# Designing a minibinder for a Baoshanvirus oxidoreductase

The target is an oxidoreductase from Baoshanvirus, or possibly one domain of it. Its binding site is a largely helical surface with hydrophobic side chains and several charged ones.

Target sequence: MEELKSLKEVEVEKDSQDNLILFISQNNCGKCTVLEFGIPSYMDALELDIPVAHINIDDLEEGRELAEDYYELTSTPTLIAYKKGEQVGRQNSVEGIQQLDALVKDLGISLS

Starting 76-residue minibinder: GDDDDDDFEEFVDFVRNFLEIIKFLLKLLREKDGPGGKERFEKIARKLFKQIEKRVRNDDELEVFLELVKEFLKEI

Predicted starting complex, target first:
């Protein structure tokens, strides 16, 4: 996972990658902590190398409120899948990696 | 409520969420792989269990962790 600290860095990453999963977290979020380990474990188990960018909205240069507005956040963790910079899937209130698995399918990536 | 009760329930939820990830990974590996998948699953599961163990703060949390793992092992 690539740890990013600004929305500008996220936009650069979206433009540079054919596929991107954005992981949005906040402080004091147990399910976010679980996903920090769960996402790499999922990618390792399935031998996937999909780029994943991680932002914590409490550490973001533009501030928490702007990020909440920009992504229309209602909850964390939130996962967003981008294909060639366009959103193709989103999972709010993520409780497990089943939602990650669904986004990987939304990207059209073959699971071998 | 009591801060200690909130911390304990947060730990229980944390463990449950972690175990669900491990269970889902096992399901995926059983569907994808033959014999080699078990060894890869065990390596990944050990790493994830270590993350839970690092967060155990007291005997009550250890006890509930072991009970939840026991339930998990019956399900798989």
């Amino acid at each position: 996972m690539e740890e990013l600290k600004s929305l500008k860095e996220v936009e650069v990453e979206k433009d540079s990658q054919d596929n991107l999963i954005l992981f949005i977290s906040q402080n004091n979020c147990g399910k976010c902590t679980v996903l920090e380990f769960g996402i790499p474990s999922y990618m390792d188990a399935l031998e996937l190398d999909i780029p994943v960018a991680h932002i914590n909205i409490d550490d973001l240069e533009e501030g928490r409120e702007l990020a909440e507005d920009y992504y229309e956040l209602t909850s964390t963790p939130t996962l967003i899948a981008y294909k060639k910079g366009e959103q193709v899937g989103r999972q709010n209130s993520v409780e497990g990696i089943q939602q990650l698995d669904a986004l990987v399918k939304d990207l059209g990536i073959s699971l071998s | 409520g009591d801060d200690d009760d909130d911390d304990f329930e947060e730990f229980v939820d944390f463990v449950r969420n972690f175990l669900e990830i491990i269970k889902f990974l096992l399901k995926l590996l059983r569907e994808k792989d033959g014999p080699g998948g078990k060894e890869r699953f065990e390596k990944i599961a050990r790493k994830l269990f270590k993350q839970i163990e690092k967060r155990v703060r007291n005997d009550d949390e250890l006890e509930v962790f072991l009970e939840l793992v026991k339930e998990f092992l019956k399900e798989i």

The binder's first helix lies along the target's Val34, Phe37, Tyr42 and Ile97, while its second meets the target's Phe37, Ser41, Asp44 and Ala45. Each design is compared with the parent sequence, the best one so far. All structures and binding effects here are computed, and only experiments could confirm them.

## Design 1

Q: Would changing phenylalanine 24 to leucine and leucine 29 to methionine tighten or loosen the grip on the target?

A: Loosen it, the prediction says. Leu24 keeps the target's Ile97 and Gln98 but loses Asp101, while Met29 still meets the target's Ala45. Leucine's shorter reach may matter, but the two effects cannot be separated. The parent sequence stays.

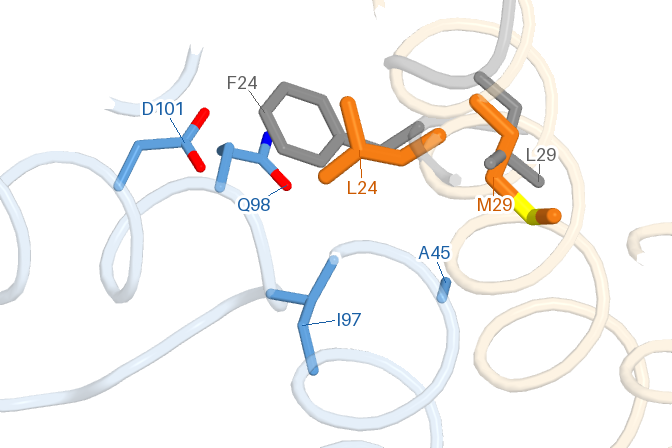
Phenylalanine 24 to leucine and leucine 29 to methionine, with old side chains gray, new ones orange, and the target's Ala45, Ile97, Gln98 and Asp101 blue. Here and below, any dashes link polar atoms that lie close in one sampled model; the text follows the consensus of the predictions, so the two can differ.

## Design 2

Q: Could changing arginine 40 to tyrosine boost affinity for the target?

A: No, predicted binding falls sharply. Arg40, on the second helix, hydrogen-bonds to the backbone of the target's Ala45. With tyrosine, the binder has no reliable placement, perhaps because a stiff, uncharged ring cannot reproduce that bond. Arginine stays.

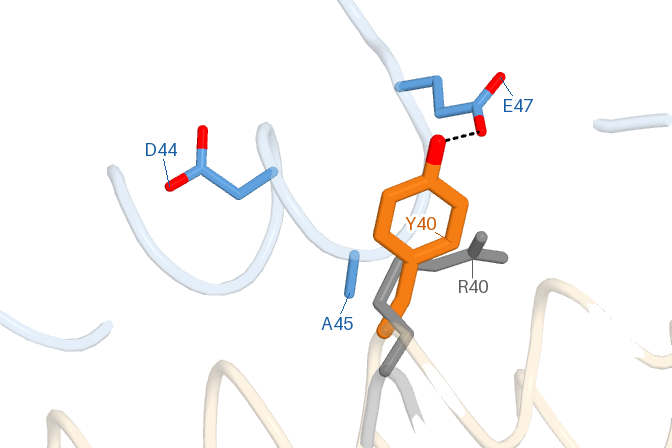
Arginine 40 to tyrosine, with the target's Asp44, Ala45 and Glu47.

## Design 3

Q: Should phenylalanine 18 to tyrosine go into the affinity-maturation round?

A: No; it is predicted to undermine binding. Phe18, on the first helix, touches the target's Val34 and Phe37, but tyrosine keeps only Phe37. The second helix loses contacts too. The added hydroxyl probably suits this hydrophobic patch poorly.

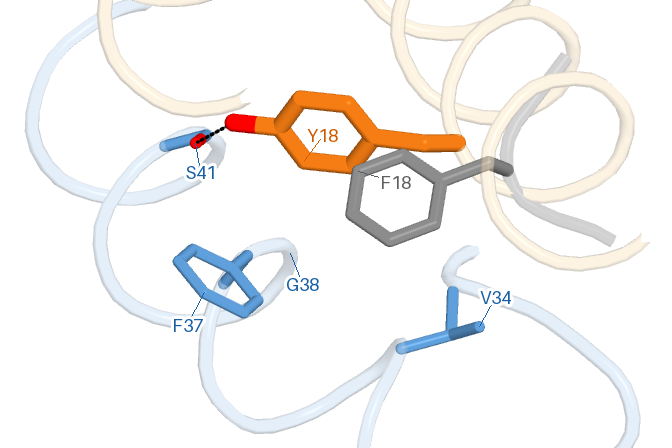
Phenylalanine 18 to tyrosine, with the target's Val34, Phe37, Gly38 and Ser41.

## Design 4

Q: What's the binding outcome of leucine 25 to methionine?

A: A large predicted reduction. Leu25 sits centrally, against the target's Ser41, Tyr42 and Ile97, and with methionine the docking becomes uncertain. Both are hydrophobic, so leucine's particular shape probably matters. It is retained.

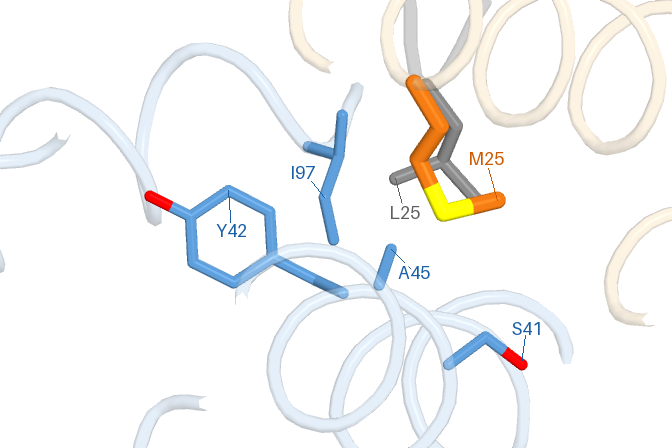
Leucine 25 to methionine, with the target's Ser41, Tyr42, Ala45 and Ile97.

## Design 5

Q: With leucine 29 changed to aspartate, is binding tightened or loosened?

A: Greatly loosened, by the look of the model. Leu29 covers the target's Ala45, and the variant finds no dependable binding position. A negative charge is probably costly against alanine's methyl group, so leucine stays.

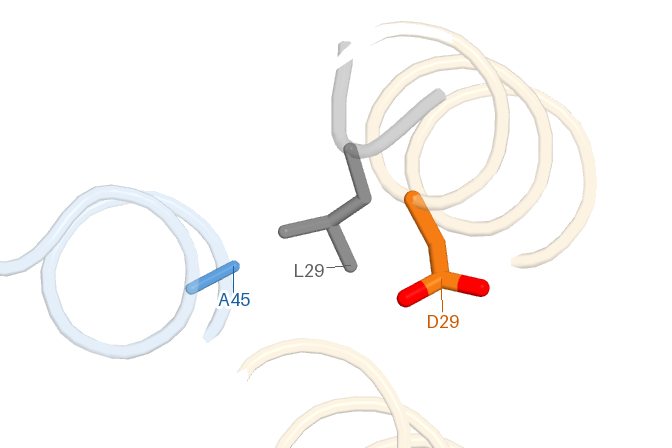
Leucine 29 to aspartate, with the target's Ala45.

## Design 6

Q: Is binding gained or reduced with leucine 48 to asparagine?

A: Reduced, as computed. Leu48, on the second helix, rests against the target's Phe37 and Ser41. Asparagine hydrogen-bonds to that serine but leaves the ring. Although the binder's Phe14 and Arg55 now reach it, the exchange apparently does not pay, and it is dropped.

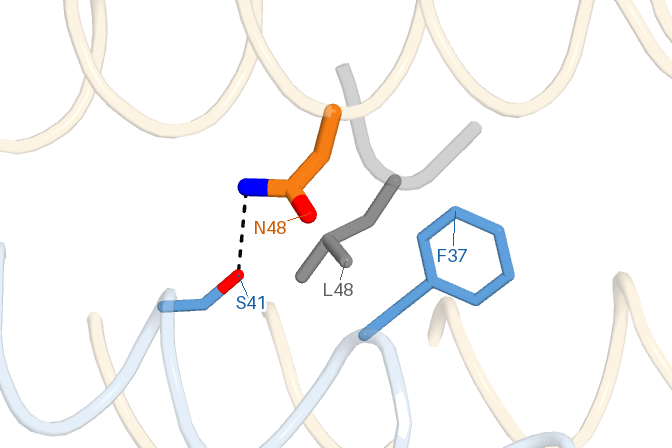
Leucine 48 to asparagine, with the target's Phe37 and Ser41.

## Design 7

Q: Would changing phenylalanine 18 to serine and leucine 25 to valine tighten or loosen the grip?

A: Loosen it severely, in the model. The original pair spans the target's Val34, Phe37, Ser41, Tyr42 and Ile97, and the variant cannot be placed with confidence. Shrinking both probably removes too much hydrophobic surface, though either could be responsible. Neither is kept.

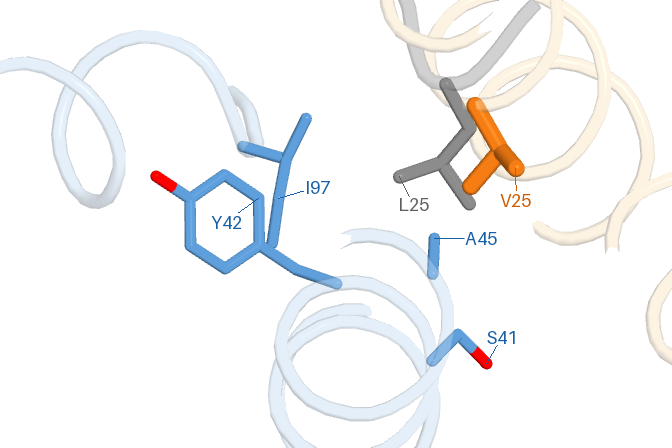
Leucine 25 to valine, with the target's Ser41, Tyr42, Ala45 and Ile97.

## Design 8

Q: Could phenylalanine 24 to methionine boost affinity?

A: No, it is expected to reduce binding. Like leucine earlier, methionine holds the target's Ile97 and Gln98 but loses Asp101. A broad aromatic ring seems to cover this patch better, and phenylalanine remains.

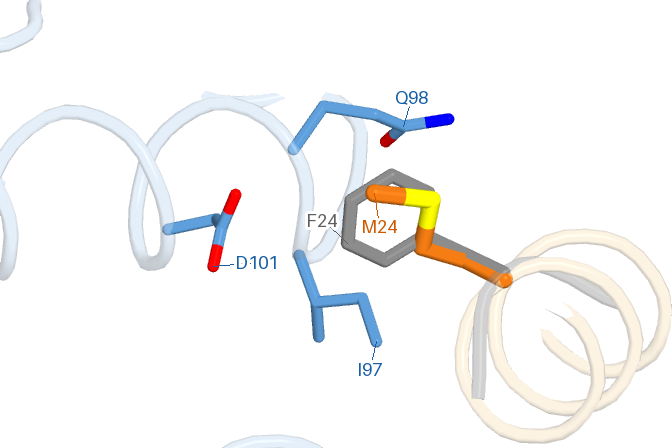
Phenylalanine 24 to methionine, with the target's Ile97, Gln98 and Asp101.

## Design 9

Q: Should isoleucine 21 to valine go into affinity maturation?

A: Yes; it is predicted to boost binding, and this design becomes the parent sequence. Ile21, on the first helix, touches the target's Val34, Gly38 and Ile97. Valine keeps only Ile97, while the binder's Lys32 gains side-chain contact with the target's Leu46. The contacts do not clearly explain the gain, though a smaller side chain may let the helix settle better.

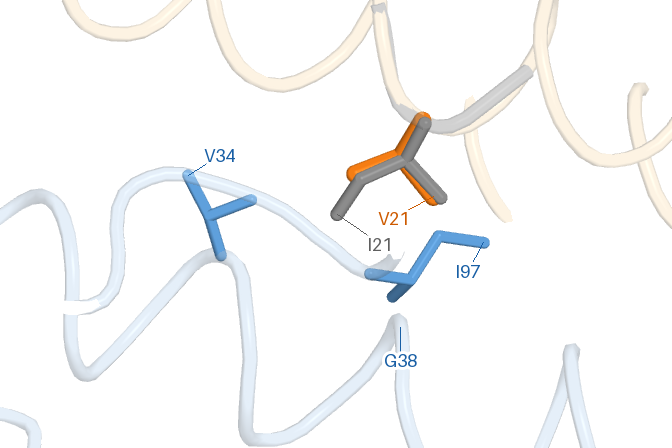
Isoleucine 21 to valine, with the target's Val34, Gly38 and Ile97.

## Design 10

Q: What's the binding outcome of arginine 40 to proline with isoleucine 44 to valine?

A: A steep predicted reduction, so both are discarded. In the parent sequence, Arg40 hydrogen-bonds to the backbone of the target's Asp44 and Ala45 and touches Glu47; proline merely grazes them. Val44 keeps isoleucine's contacts with the target's Ser41 and Ala45 and adds Asp44. Proline, which donates no hydrogen bonds and can disrupt helices, is the likelier cause, but it is not tested alone.

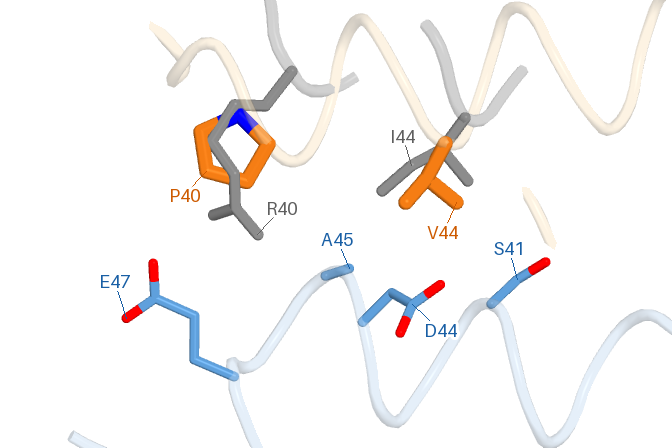
Arginine 40 to proline and isoleucine 44 to valine, with the target's Ser41, Asp44, Ala45 and Glu47.

## Design 11

Q: With leucine 29 changed to alanine and lysine 32 to arginine, is binding tightened or loosened?

A: Loosened, going by the prediction. Ala29 loses steady contact with the target's Ala45. Arg32 stays positive, yet gives up lysine's salt bridge to the target's Glu47 and only brushes Leu46. Either loss could matter, and the parent sequence stands.

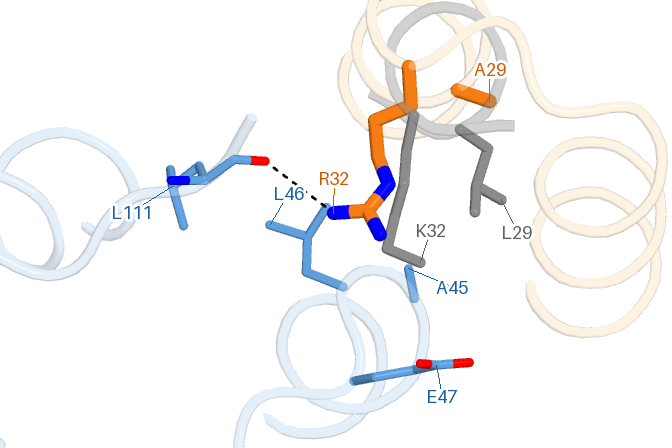
Leucine 29 to alanine and lysine 32 to arginine, with the target's Ala45, Leu46, Glu47 and Leu111.

## Design 12

Q: Is binding gained or reduced with lysine 32 to phenylalanine and arginine 40 to aspartate?

A: Heavily reduced in the prediction, with no trustworthy docking. The pair removes the groups that form a salt bridge with the target's Glu47 and hydrogen bonds with its backbone. It also puts a negative charge near the target's Asp44 and Glu47, plausibly causing repulsion. The individual effects are unknown, and neither substitution is kept.

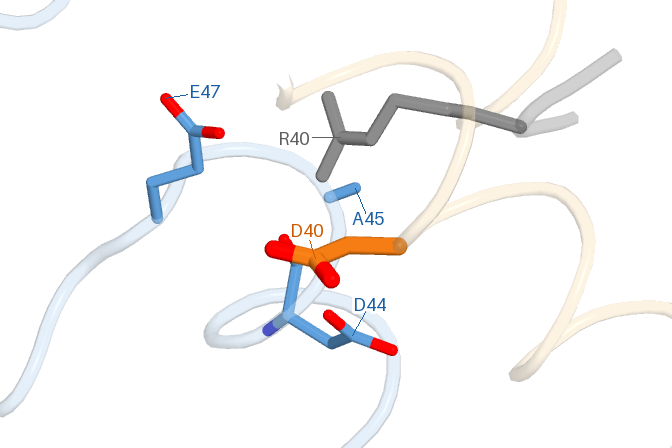
Arginine 40 to aspartate, laid onto the parent sequence's pose, with the target's Asp44, Ala45 and Glu47.

## Design 13

Q: Would leucine 48 to isoleucine tighten or loosen the grip?

A: Loosen it greatly, as modelled. Isoleucine keeps the target's Ser41 but, like asparagine, loses Phe37. The binder's Lys32 also loses its salt bridge to the target's Glu47, hydrogen-bonding to the Leu46 backbone instead. Branching nearer the backbone probably spoils the fit, so leucine stays.

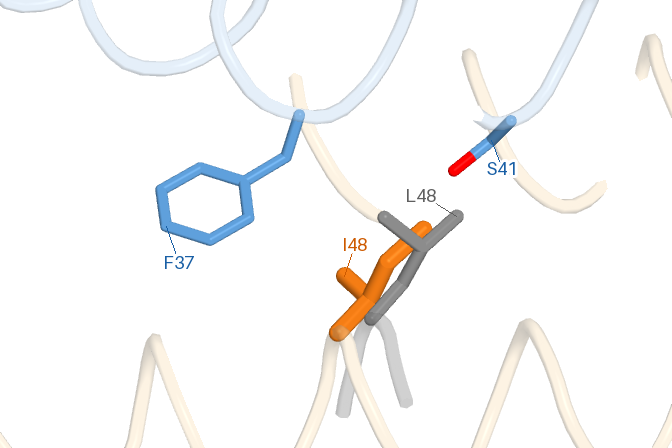
Leucine 48 to isoleucine, with the target's Phe37 and Ser41.

## Design 14

Q: Could asparagine 17 to aspartate boost affinity?

A: Yes, predicted binding rises, and this becomes the parent sequence. Asn17, on the first helix, only skims the target's Lys31, Val34 and Glu95. Aspartate forms a salt bridge with that lysine and rests against the valine. The two side chains are similar in size, so the new charge is the likely reason.

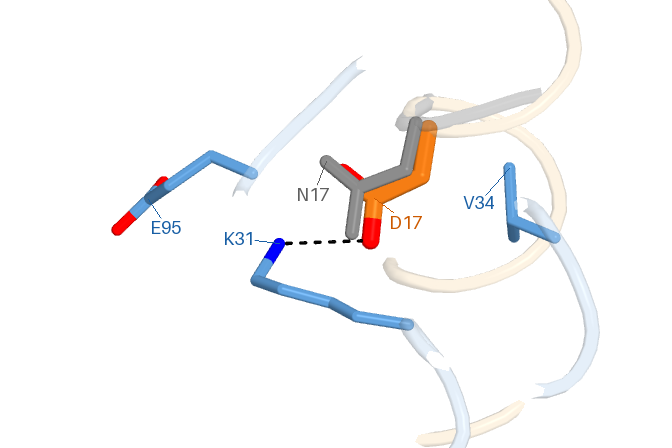
Asparagine 17 to aspartate, with the target's Lys31, Val34 and Glu95.

## Design 15

Q: Should leucine 29 to tryptophan go into affinity maturation?

A: No; the model suggests it undermines binding. Tryptophan makes no lasting contact where leucine meets the target's Ala45, and the binder's Lys32 loses its salt bridge to the target's Glu47. The large ring may simply not fit.

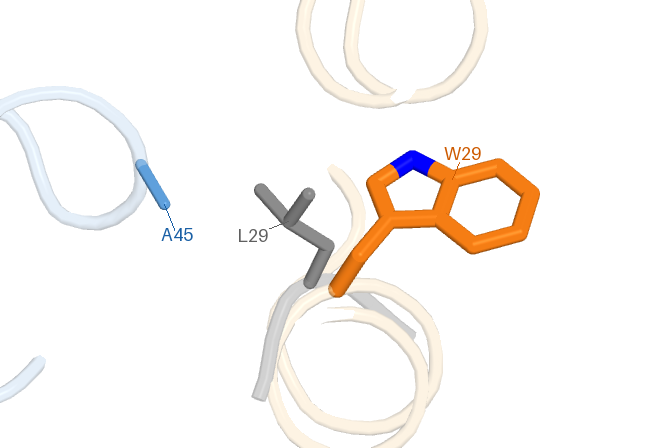
Leucine 29 to tryptophan, with the target's Ala45.

## Design 16

Q: What's the binding outcome of phenylalanine 18 to methionine with glycine 34 to isoleucine?

A: A predicted improvement, and both are carried forward. Met18 keeps the target's Val34 and Phe37, and the binder's Phe14 now reaches that ring too. In the binder's loop, Ile34 lightly touches the target's Ala45 and Leu46, where glycine has no steady contact. The binder's Lys32 moves from the target's Leu46 and Glu47 to Leu111, and its Arg40 loses the bond to the target's Asp44. Hydrophobic packing may outweigh these losses, but neither substitution can be credited alone.

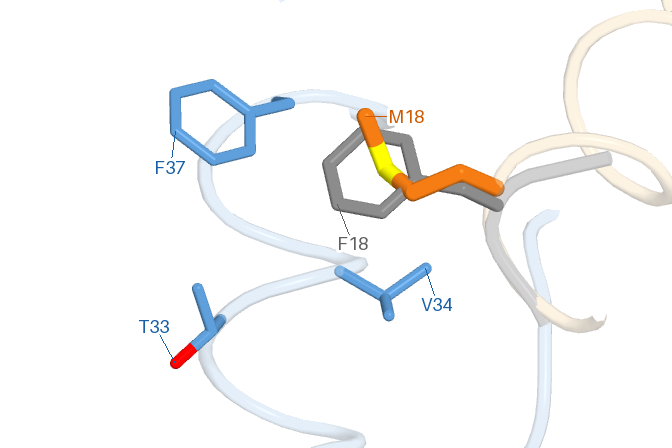
Phenylalanine 18 to methionine, with the target's Thr33, Val34 and Phe37.

## The final design

The best overall is design 16: GDDDDDDFEEFVDFVRDMLEVIKFLLKLLREKDIPGGKERFEKIARKLFKQIEKRVRNDDELEVFLELVKEFLKEI

It combines asparagine 17 to aspartate, phenylalanine 18 to methionine, isoleucine 21 to valine and glycine 34 to isoleucine. Its interface is confidently modelled, and its predicted binding is far better than the starting design's.

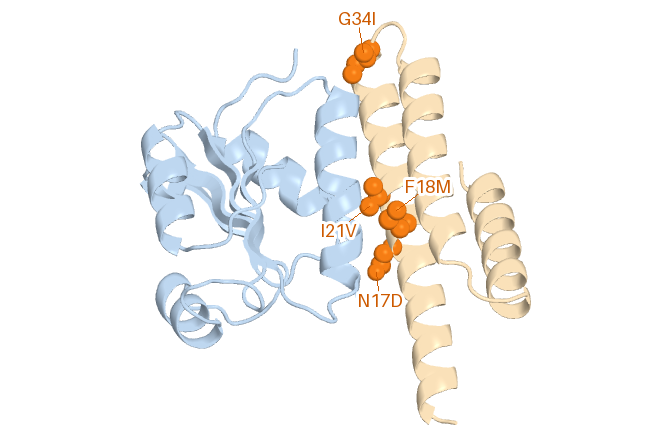
The final complex, with the target pale blue, the binder pale orange and the side chains that differ from the start as orange spheres.

## What this target wants

The predictions favor a closely fitted hydrophobic face. The binder's Phe14, Met18 and Leu48 gather around the target's Phe37, and its Val21, Phe24 and Leu25 meet the target's Ile97. The binder's Leu29 and Ile44 cover the target's Ala45. Shape matters, with leucine preferred at binder positions 25, 29 and 48, an aromatic ring at 24, and valine over isoleucine at 21. Met18 is supported only together with the loop's Ile34.

At the edges, the predictions favor an acidic residue at binder position 17, facing the target's Lys31, and arginine at 40, which in the final design bonds to the backbone of the target's Ala45 and pairs with its Glu47. They weigh against replacing that arginine, against polar or charged groups at binder positions 18, 29 and 48, and against extra bulk at 29. Even conservative changes at binder positions 25 and 48 carry large predicted costs.